# Point mutations in a minibinder against a Hyphomicrobiales TNase-like domain-containing protein

Target sequence: MRVEVVTSTTFRDVETKQLYRLYGVDACDANQTATFGKQTWPCGVVATAWLVNVTLNRWVACTPIRQTETLKLGRCATGEIPDLAAEMLKLGHAITLPSPEDRLIPTYAQLEKDARAAYRGIWASSFQMPWTFRQQASPPNKP

Starting binder sequence: MGRFEKKFKKKFIKALKKMPEEQRIVILRIMFNDALVSKGKVTEKDKELLRSIFGGIVSEKIIEEIFAQN

Folding the sequences together gives this model.
Amino acid sequence: MRVEVVTSTTFRDVETKQLYRLYGVDACDANQTATFGKQTWPCGVVATAWLVNVTLNRWVACTPIRQTETLKLGRCATGEIPDLAAEMLKLGHAITLPSPEDRLIPTYAQLEKDARAAYRGIWASSFQMPWTFRQQASPPNKP
Amino acid sequence: MGRFEKKFKKKFIKALKKMPEEQRIVILRIMFNDALVSKGKVTEKDKELLRSIFGGIVSEKIIEEIFAQN
């Protein structure tokens, strides 16, 4: 399929409009930032840009693992990248999810561990877990 | 195909322009490192892409400094 990226972990089939999410990983939200030394950087925007760059003008093939009426969670590939979620973990643009049902692919934990040890992407930074960032619907107004 | 690429690149550059240059530089360093980790090297095509995004919104001296790192 050809895709339109929606978020750092989701994209839509341009023909069917079916929404897909990368299985087993999470990434920075669209408005989320990380801090590298004294500099902030938009980790959500960067992860989204990576996903766009690697899927643009490429066929994306997904093997669904779990689905709802509106969303398919799957392992997705291009001709050049055999597992998009795995590559995001390797680069430090994604993290593994904590629940056992989200951890069915054991190599994902090792890829995350390697990226963390190598200080790649967000692992070179201070950041909130994406699910913690999302739970803070009322951010503090004070510095 | 190329039309879709141009539309996304314009939106991405617009987002970068809303940031201070220091943040654009961090993003450039991250994207440079992504190519290095994925391919084992940063190709001339990778550099051409990065110049097409960051040229004019990150100083040329800083772009050259980043590209010179091995």

The target is a TNase-like domain-containing protein from Hyphomicrobiales, and the sequence shown may be one domain of it. The site includes a strand (Gln39 to Pro42), a largely nonpolar helical face (Val45, Val46, Ala49 and Val52) leading to Leu56, and a mixed polar and nonpolar patch (Glu87, Lys90, Leu91, His93 and Arg120). The 70-residue binder lays its first helix against the helical face, while its second helix runs from the strand to the mixed patch.

All structures and binding outcomes here are predictions from a modeled interface, not measurements. Each trial makes one mutation in the baseline, the best design up to that point, which is initially the starting binder.

## 1. Phenylalanine 12 to tryptophan

Phe12, in the binder's first helix, rests against target Val45 and Ala49. Replacing it with tryptophan is predicted to be deleterious. The variant has no reliable bound position, possibly because the larger indole cannot fit so close to the target helix.

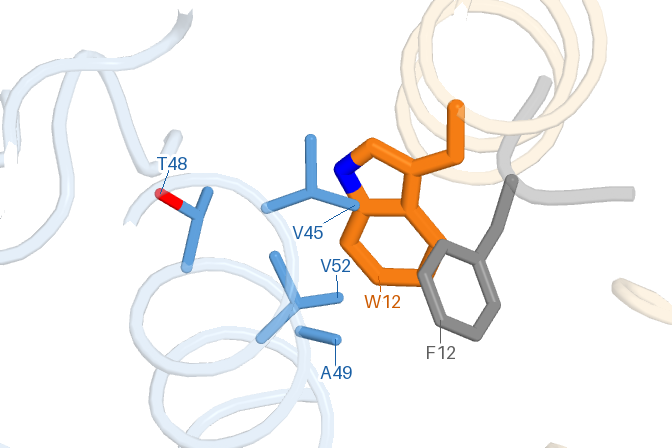
Phenylalanine 12 (gray) to tryptophan (orange), with target Val45, Thr48, Ala49 and Val52 in blue. The close-ups each come from a single predicted structure, whose polar contacts are dashed; the text goes by what most predictions agree on, which may be fewer bonds.

## 2. Glutamate 22 to tyrosine

Glu22, early in the binder's second helix, touches target Gln39. Tyrosine here is predicted to be neutral, and the baseline keeps glutamate. Tyr22 also contacts Gln39, and farther away the backbone of binder Val37 gains a hydrogen bond to target Lys90. A negative charge seems dispensable at this position.

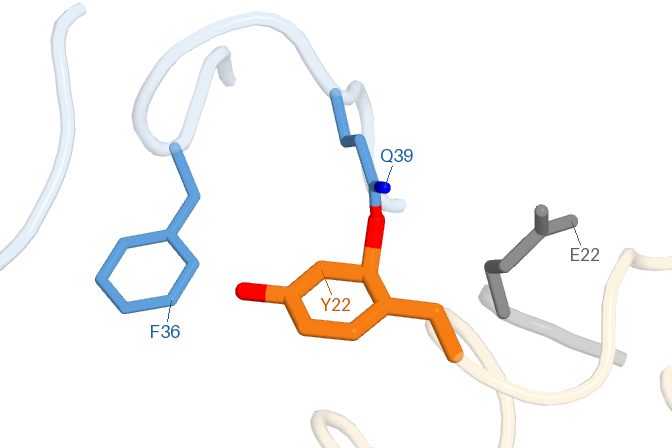
Glutamate 22 to tyrosine, with target Phe36 and Gln39.

## 3. Aspartate 34 to glutamate

Binder Asp34, in the second helix, lies against target Leu91 and His93 and hydrogen-bonds to the histidine. With glutamate, predicted binding is weaker, and the complex no longer models with confidence. Since the charge is conserved, the extra methylene may carry the carboxylate past its best position beside His93.

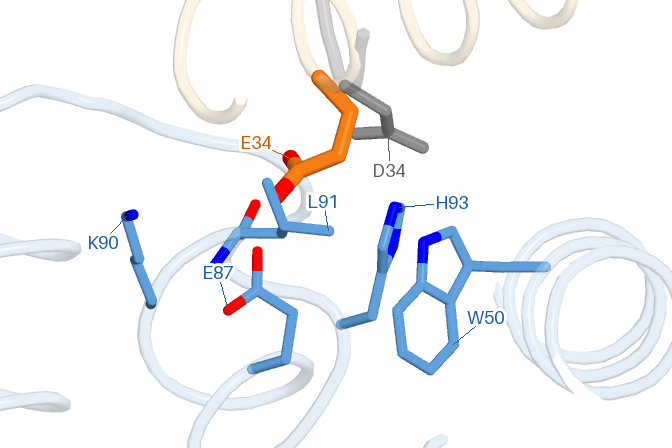
Aspartate 34 to glutamate, overlaid on the baseline pose, with target Trp50, Glu87, Lys90, Leu91 and His93.

## 4. Isoleucine 30 to leucine

Midway along the binder's second helix, Ile30 meets target Trp41. The mutation to leucine is predicted to be harmful, and the binder's placement becomes uncertain. These residues match in size and are similarly hydrophobic, so the branching pattern probably matters for the fit against the indole.

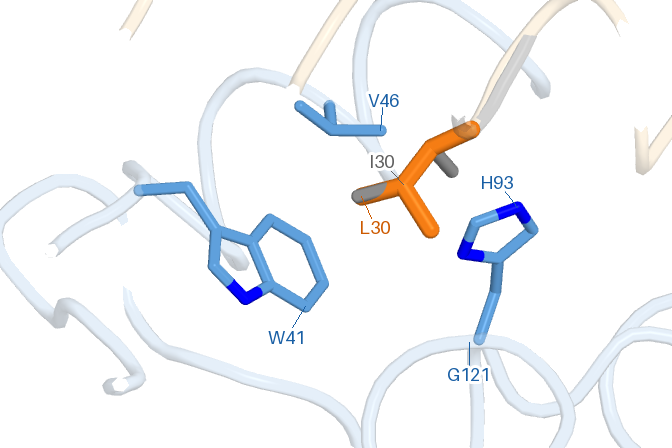
Isoleucine 30 to leucine, overlaid on the baseline pose, with target Trp41, Val46, His93 and Gly121.

## 5. Aspartate 34 to threonine

Threonine replaces binder Asp34, the neighbor of target Leu91 and hydrogen-bond partner of His93. This mutation is predicted to be deleterious and yields no dependable pose. Threonine can form hydrogen bonds, but its neutral hydroxyl has a shorter reach and may substitute poorly for the carboxylate.

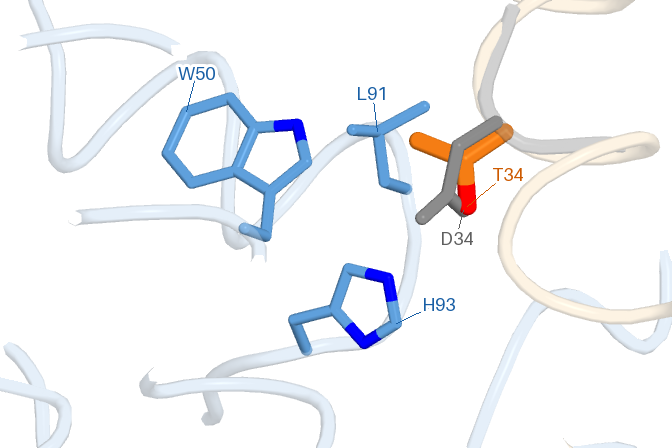
Aspartate 34 to threonine, overlaid on the baseline pose, with target Trp50, Leu91 and His93.

## 6. Glutamate 22 to glutamine

Binder Glu22, beside target Gln39, exchanges its carboxylate for an amide. Predicted binding is weaker, with no well-defined complex. Loss of charge alone is an unlikely cause, because uncharged tyrosine is tolerated, and the contacts do not explain the difference.

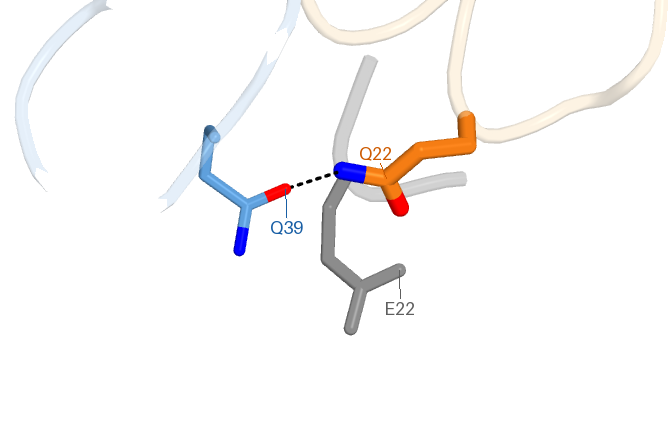
Glutamate 22 to glutamine, with target Gln39.

## 7. Valine 26 to serine

Val26, in the binder's second helix, sits against Gln39 and Trp41 of the target strand. Serine is predicted to be harmful here. The variant cannot be placed reliably, plausibly because a small polar side chain covers less of Trp41 than valine's methyl groups do.

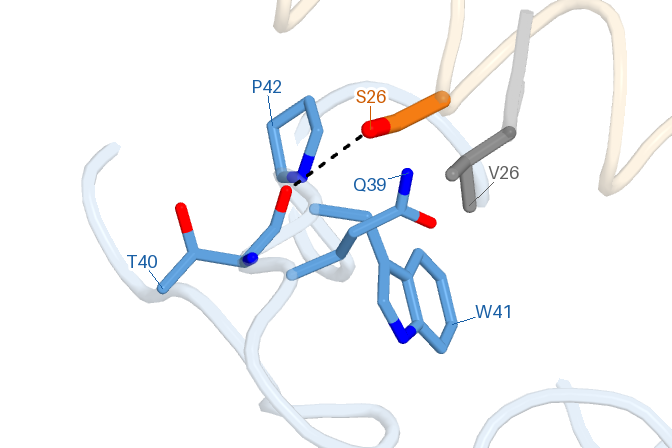
Valine 26 to serine, with target Gln39, Thr40, Trp41 and Pro42.

## 8. Phenylalanine 8 to tyrosine

Binder Phe8, in the first helix, covers target Ala49 and Val52. Adding a hydroxyl to its ring weakens predicted binding and leaves the bound arrangement in doubt. The hydroxyl may have to shed water at a nonpolar surface that offers no hydrogen bond in return.

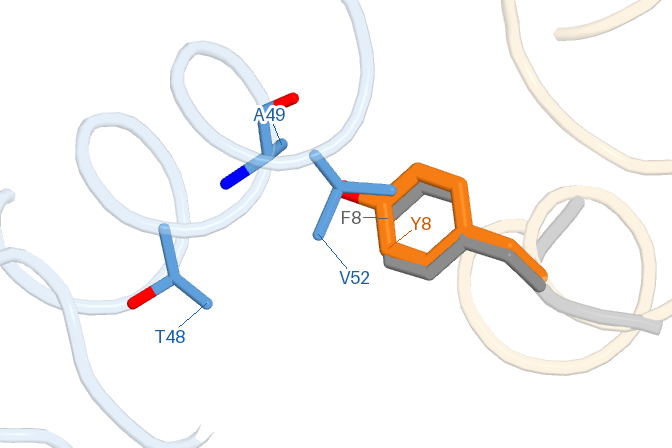
Phenylalanine 8 to tyrosine, overlaid on the baseline pose, with target Thr48, Ala49 and Val52.

## 9. Isoleucine 30 to tryptophan

A large aromatic side chain replaces binder Ile30, which contacts target Trp41. The mutation is predicted to be deleterious, and no convincing pose results. Aromatic rings can stack, but this outcome and that of leucine together suggest a confined space suited to isoleucine's shape.

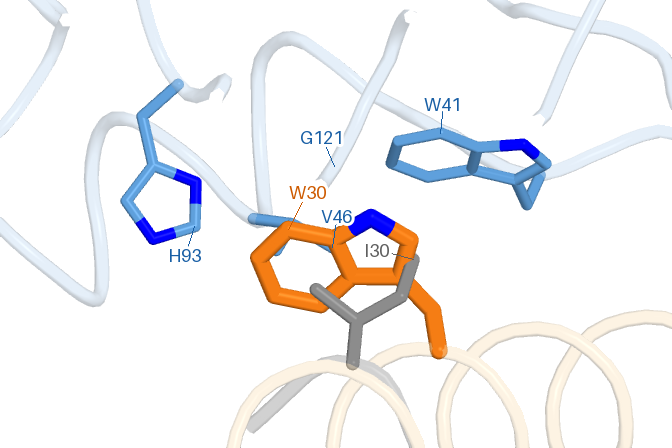
Isoleucine 30 to tryptophan, with target Trp41, Val46, His93 and Gly121.

## 10. Methionine 19 to tyrosine

Met19, in the loop joining the binder's first and second helices, touches target Pro42. Predicted binding is stronger with tyrosine, and this variant becomes the baseline. Tyr19 keeps the contact with Pro42. Aromatic faces interact favorably with proline rings, so tyrosine may be a better partner than flexible methionine.

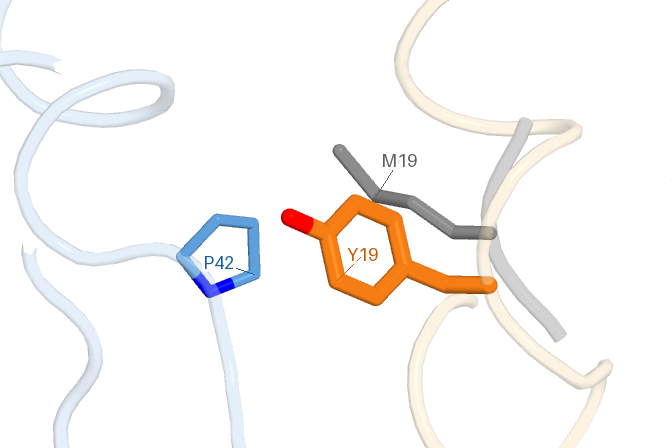
Methionine 19 to tyrosine, with target Pro42.

## 11. Alanine 15 to histidine

Ala15, in the binder's first helix, only grazes target Val45. Histidine is predicted to be beneficial and joins Tyr19 in the baseline. His15 makes full contact with Val45, which suggests that its ring fills space a methyl group leaves empty.

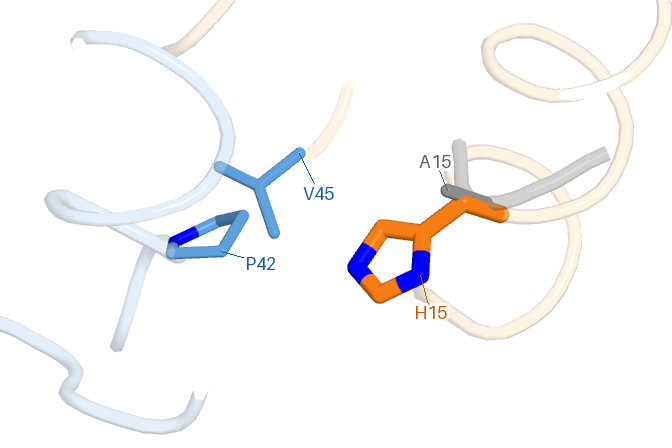
Alanine 15 to histidine, with target Pro42 and Val45.

## 12. Glutamine 23 to glutamate

Binder Gln23, in the second helix, lies against target Thr40 and hydrogen-bonds to it. The mutation to glutamate is predicted to be harmful, so glutamine stays. Glu23 preserves these interactions and adds a hydrogen bond to the Thr40 backbone, so the contacts do not account for the result. The cost of partly burying a charge is one possible reason.

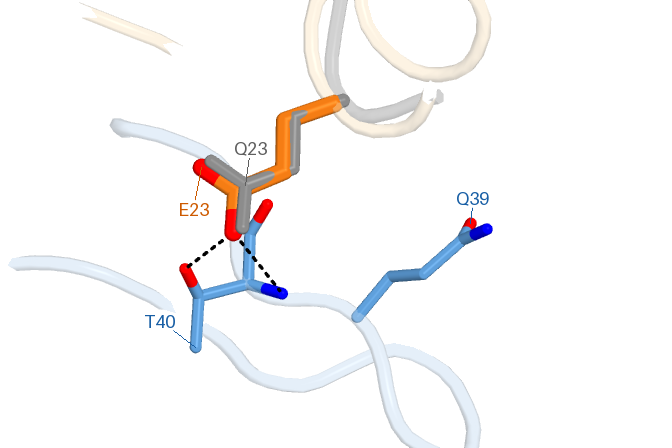
Glutamine 23 to glutamate, with target Gln39 and Thr40.

## 13. Aspartate 34 to alanine

In the current baseline, binder Asp34 touches target Trp50, Leu91 and His93 and retains its hydrogen bond to His93. Truncation to alanine makes predicted binding much weaker, and the pose becomes unreliable. Alanine's side chain cannot form that bond. Taken with glutamate and threonine, it points to a need for a carboxylate at aspartate's length.

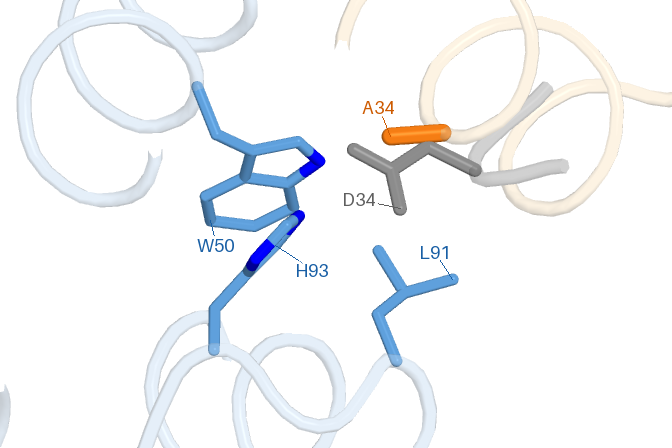
Aspartate 34 to alanine, with target Trp50, Leu91 and His93.

## 14. Valine 37 to threonine

Late in the binder's second helix, Val37 nestles among target Lys90, Leu91 and Arg120. Threonine is predicted to be strongly deleterious, with no trustworthy model of the complex. The shape hardly changes, so polarity is the likely cause: Leu91 and the aliphatic stems of Lys90 and Arg120 would suit a methyl group better than a hydroxyl.

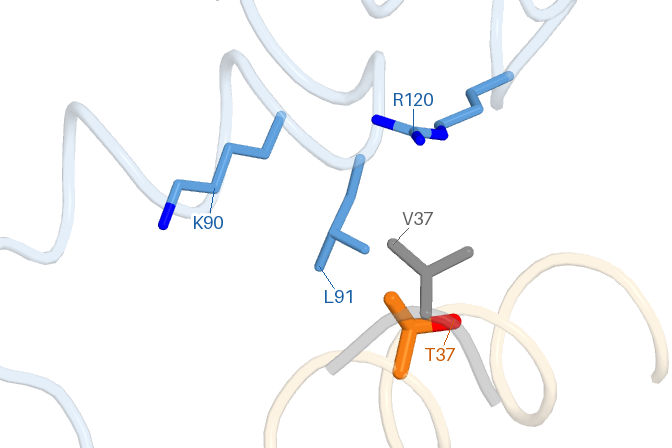
Valine 37 to threonine, with target Lys90, Leu91 and Arg120.

## 15. Phenylalanine 12 to glutamate

An acidic side chain replaces binder Phe12 opposite target Val45 and Ala49. Predicted binding is far weaker, and the binder has no clear placement. The mutation probably both removes hydrophobic contact and sets a charge against a nonpolar surface. Alongside the tryptophan result, this suggests that size and polarity both matter here.

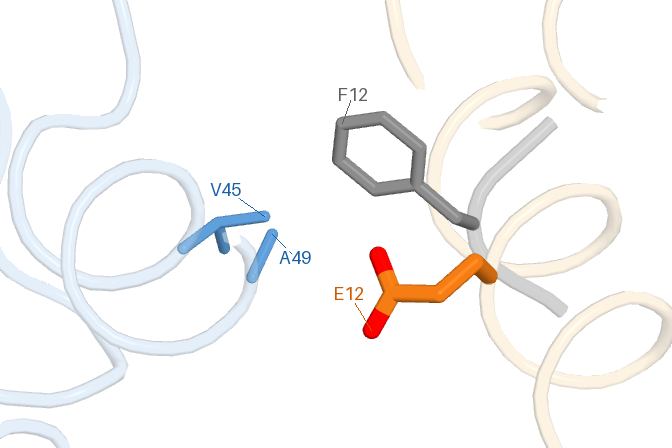
Phenylalanine 12 to glutamate, with target Val45 and Ala49.

## 16. Isoleucine 27 to valine

Ile27, in the binder's second helix, contacts target Pro42 and Val46. Shortening it to valine is predicted to be helpful, and the mutation is carried forward. Val27 touches the same residues, so the contacts offer no clear explanation. The smaller side chain may relieve mild crowding.

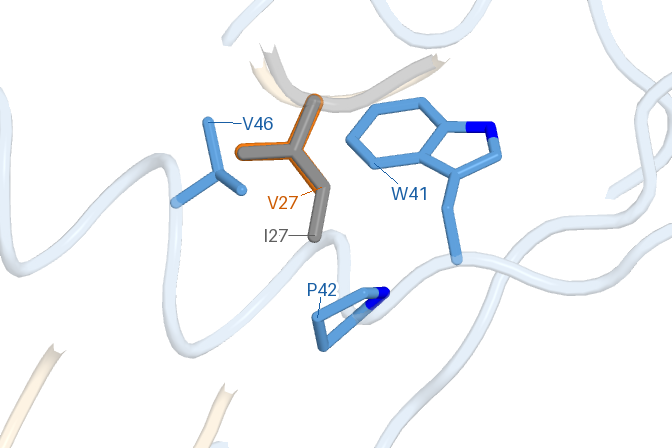
Isoleucine 27 to valine, with target Trp41, Pro42 and Val46.

## 17. Proline 20 to threonine

Pro20, in the loop just before the binder's second helix, has no consistent contact with the target. With threonine, predicted binding is much stronger, and the variant becomes the baseline.

Thr20 itself only brushes target Gln39, but nearby contacts shift. Binder Gln23 gains a hydrogen bond to the backbone of target Thr40 while losing its packing against that residue. Binder Val26 reaches target Phe36, and binder Val27 loses contact with target Pro42. The benefit is therefore probably indirect: removing proline's backbone constraint, or capping the helix with threonine, may let the second helix settle better against the strand.

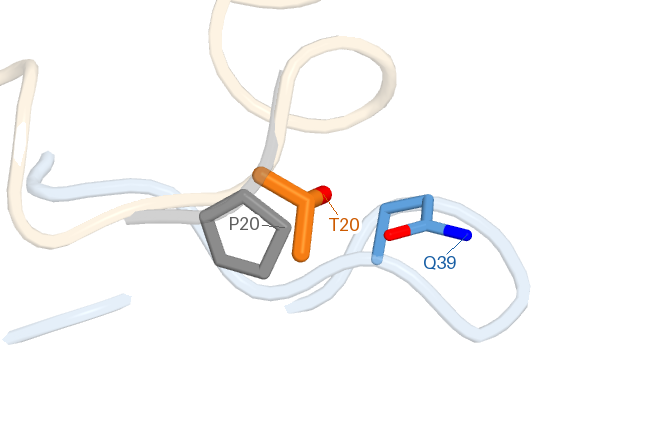
Proline 20 to threonine, with target Gln39.

## The highest-ranked design

The best design is the variant from trial 17, which combines alanine 15 to histidine, methionine 19 to tyrosine, proline 20 to threonine and isoleucine 27 to valine. Its predicted binding is much stronger than that of the starting binder, and its interface is modeled with confidence.

Final binder sequence: MGRFEKKFKKKFIKHLKKYTEEQRIVVLRIMFNDALVSKGKVTEKDKELLRSIFGGIVSEKIIEEIFAQN

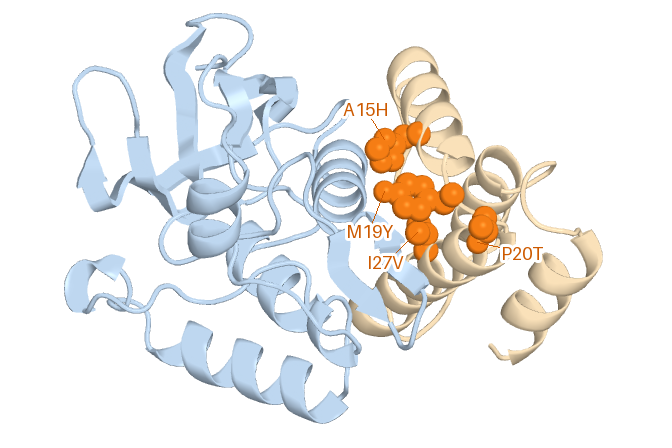
The whole final complex, with the target in pale blue, the binder in pale orange and the side chains that differ from the start as orange spheres.

## What the predictions favor against this target

Against the target's helical face, the predictions favor phenylalanine at binder positions 8 and 12, covering target Val45, Ala49 and Val52. Histidine at 15 and tyrosine at 19 extend this row of rings to target Pro42. Binder Phe4 and Glu5 add contacts at the other end, around target Asn53 and Leu56, but are not varied here.

Along the target strand, the favored binder has neutral Gln23 hydrogen-bonding to target Thr40. Its compact, beta-branched Val26, Val27 and Ile30 cover target Phe36, Trp41 and Val46. Binder position 22, beside target Gln39, accepts glutamate or tyrosine but fares worse with glutamine. In the preceding loop, threonine is strongly preferred to proline at position 20, although it makes little contact itself.

At the mixed patch, the predictions favor a short carboxylate, binder Asp34, for target His93, and a small nonpolar side chain, binder Val37, among target Lys90, Leu91 and Arg120. Binder Ser38 hydrogen-bonds to target Glu87, though its contribution is untested.

The mutations to avoid, on these predictions, are those that add a hydroxyl or charge at nonpolar binder positions (8, 12, 26 and 37), put tryptophan at 12 or 30, introduce a negative charge at 23, or alter the shape of Ile30 or Asp34, even conservatively.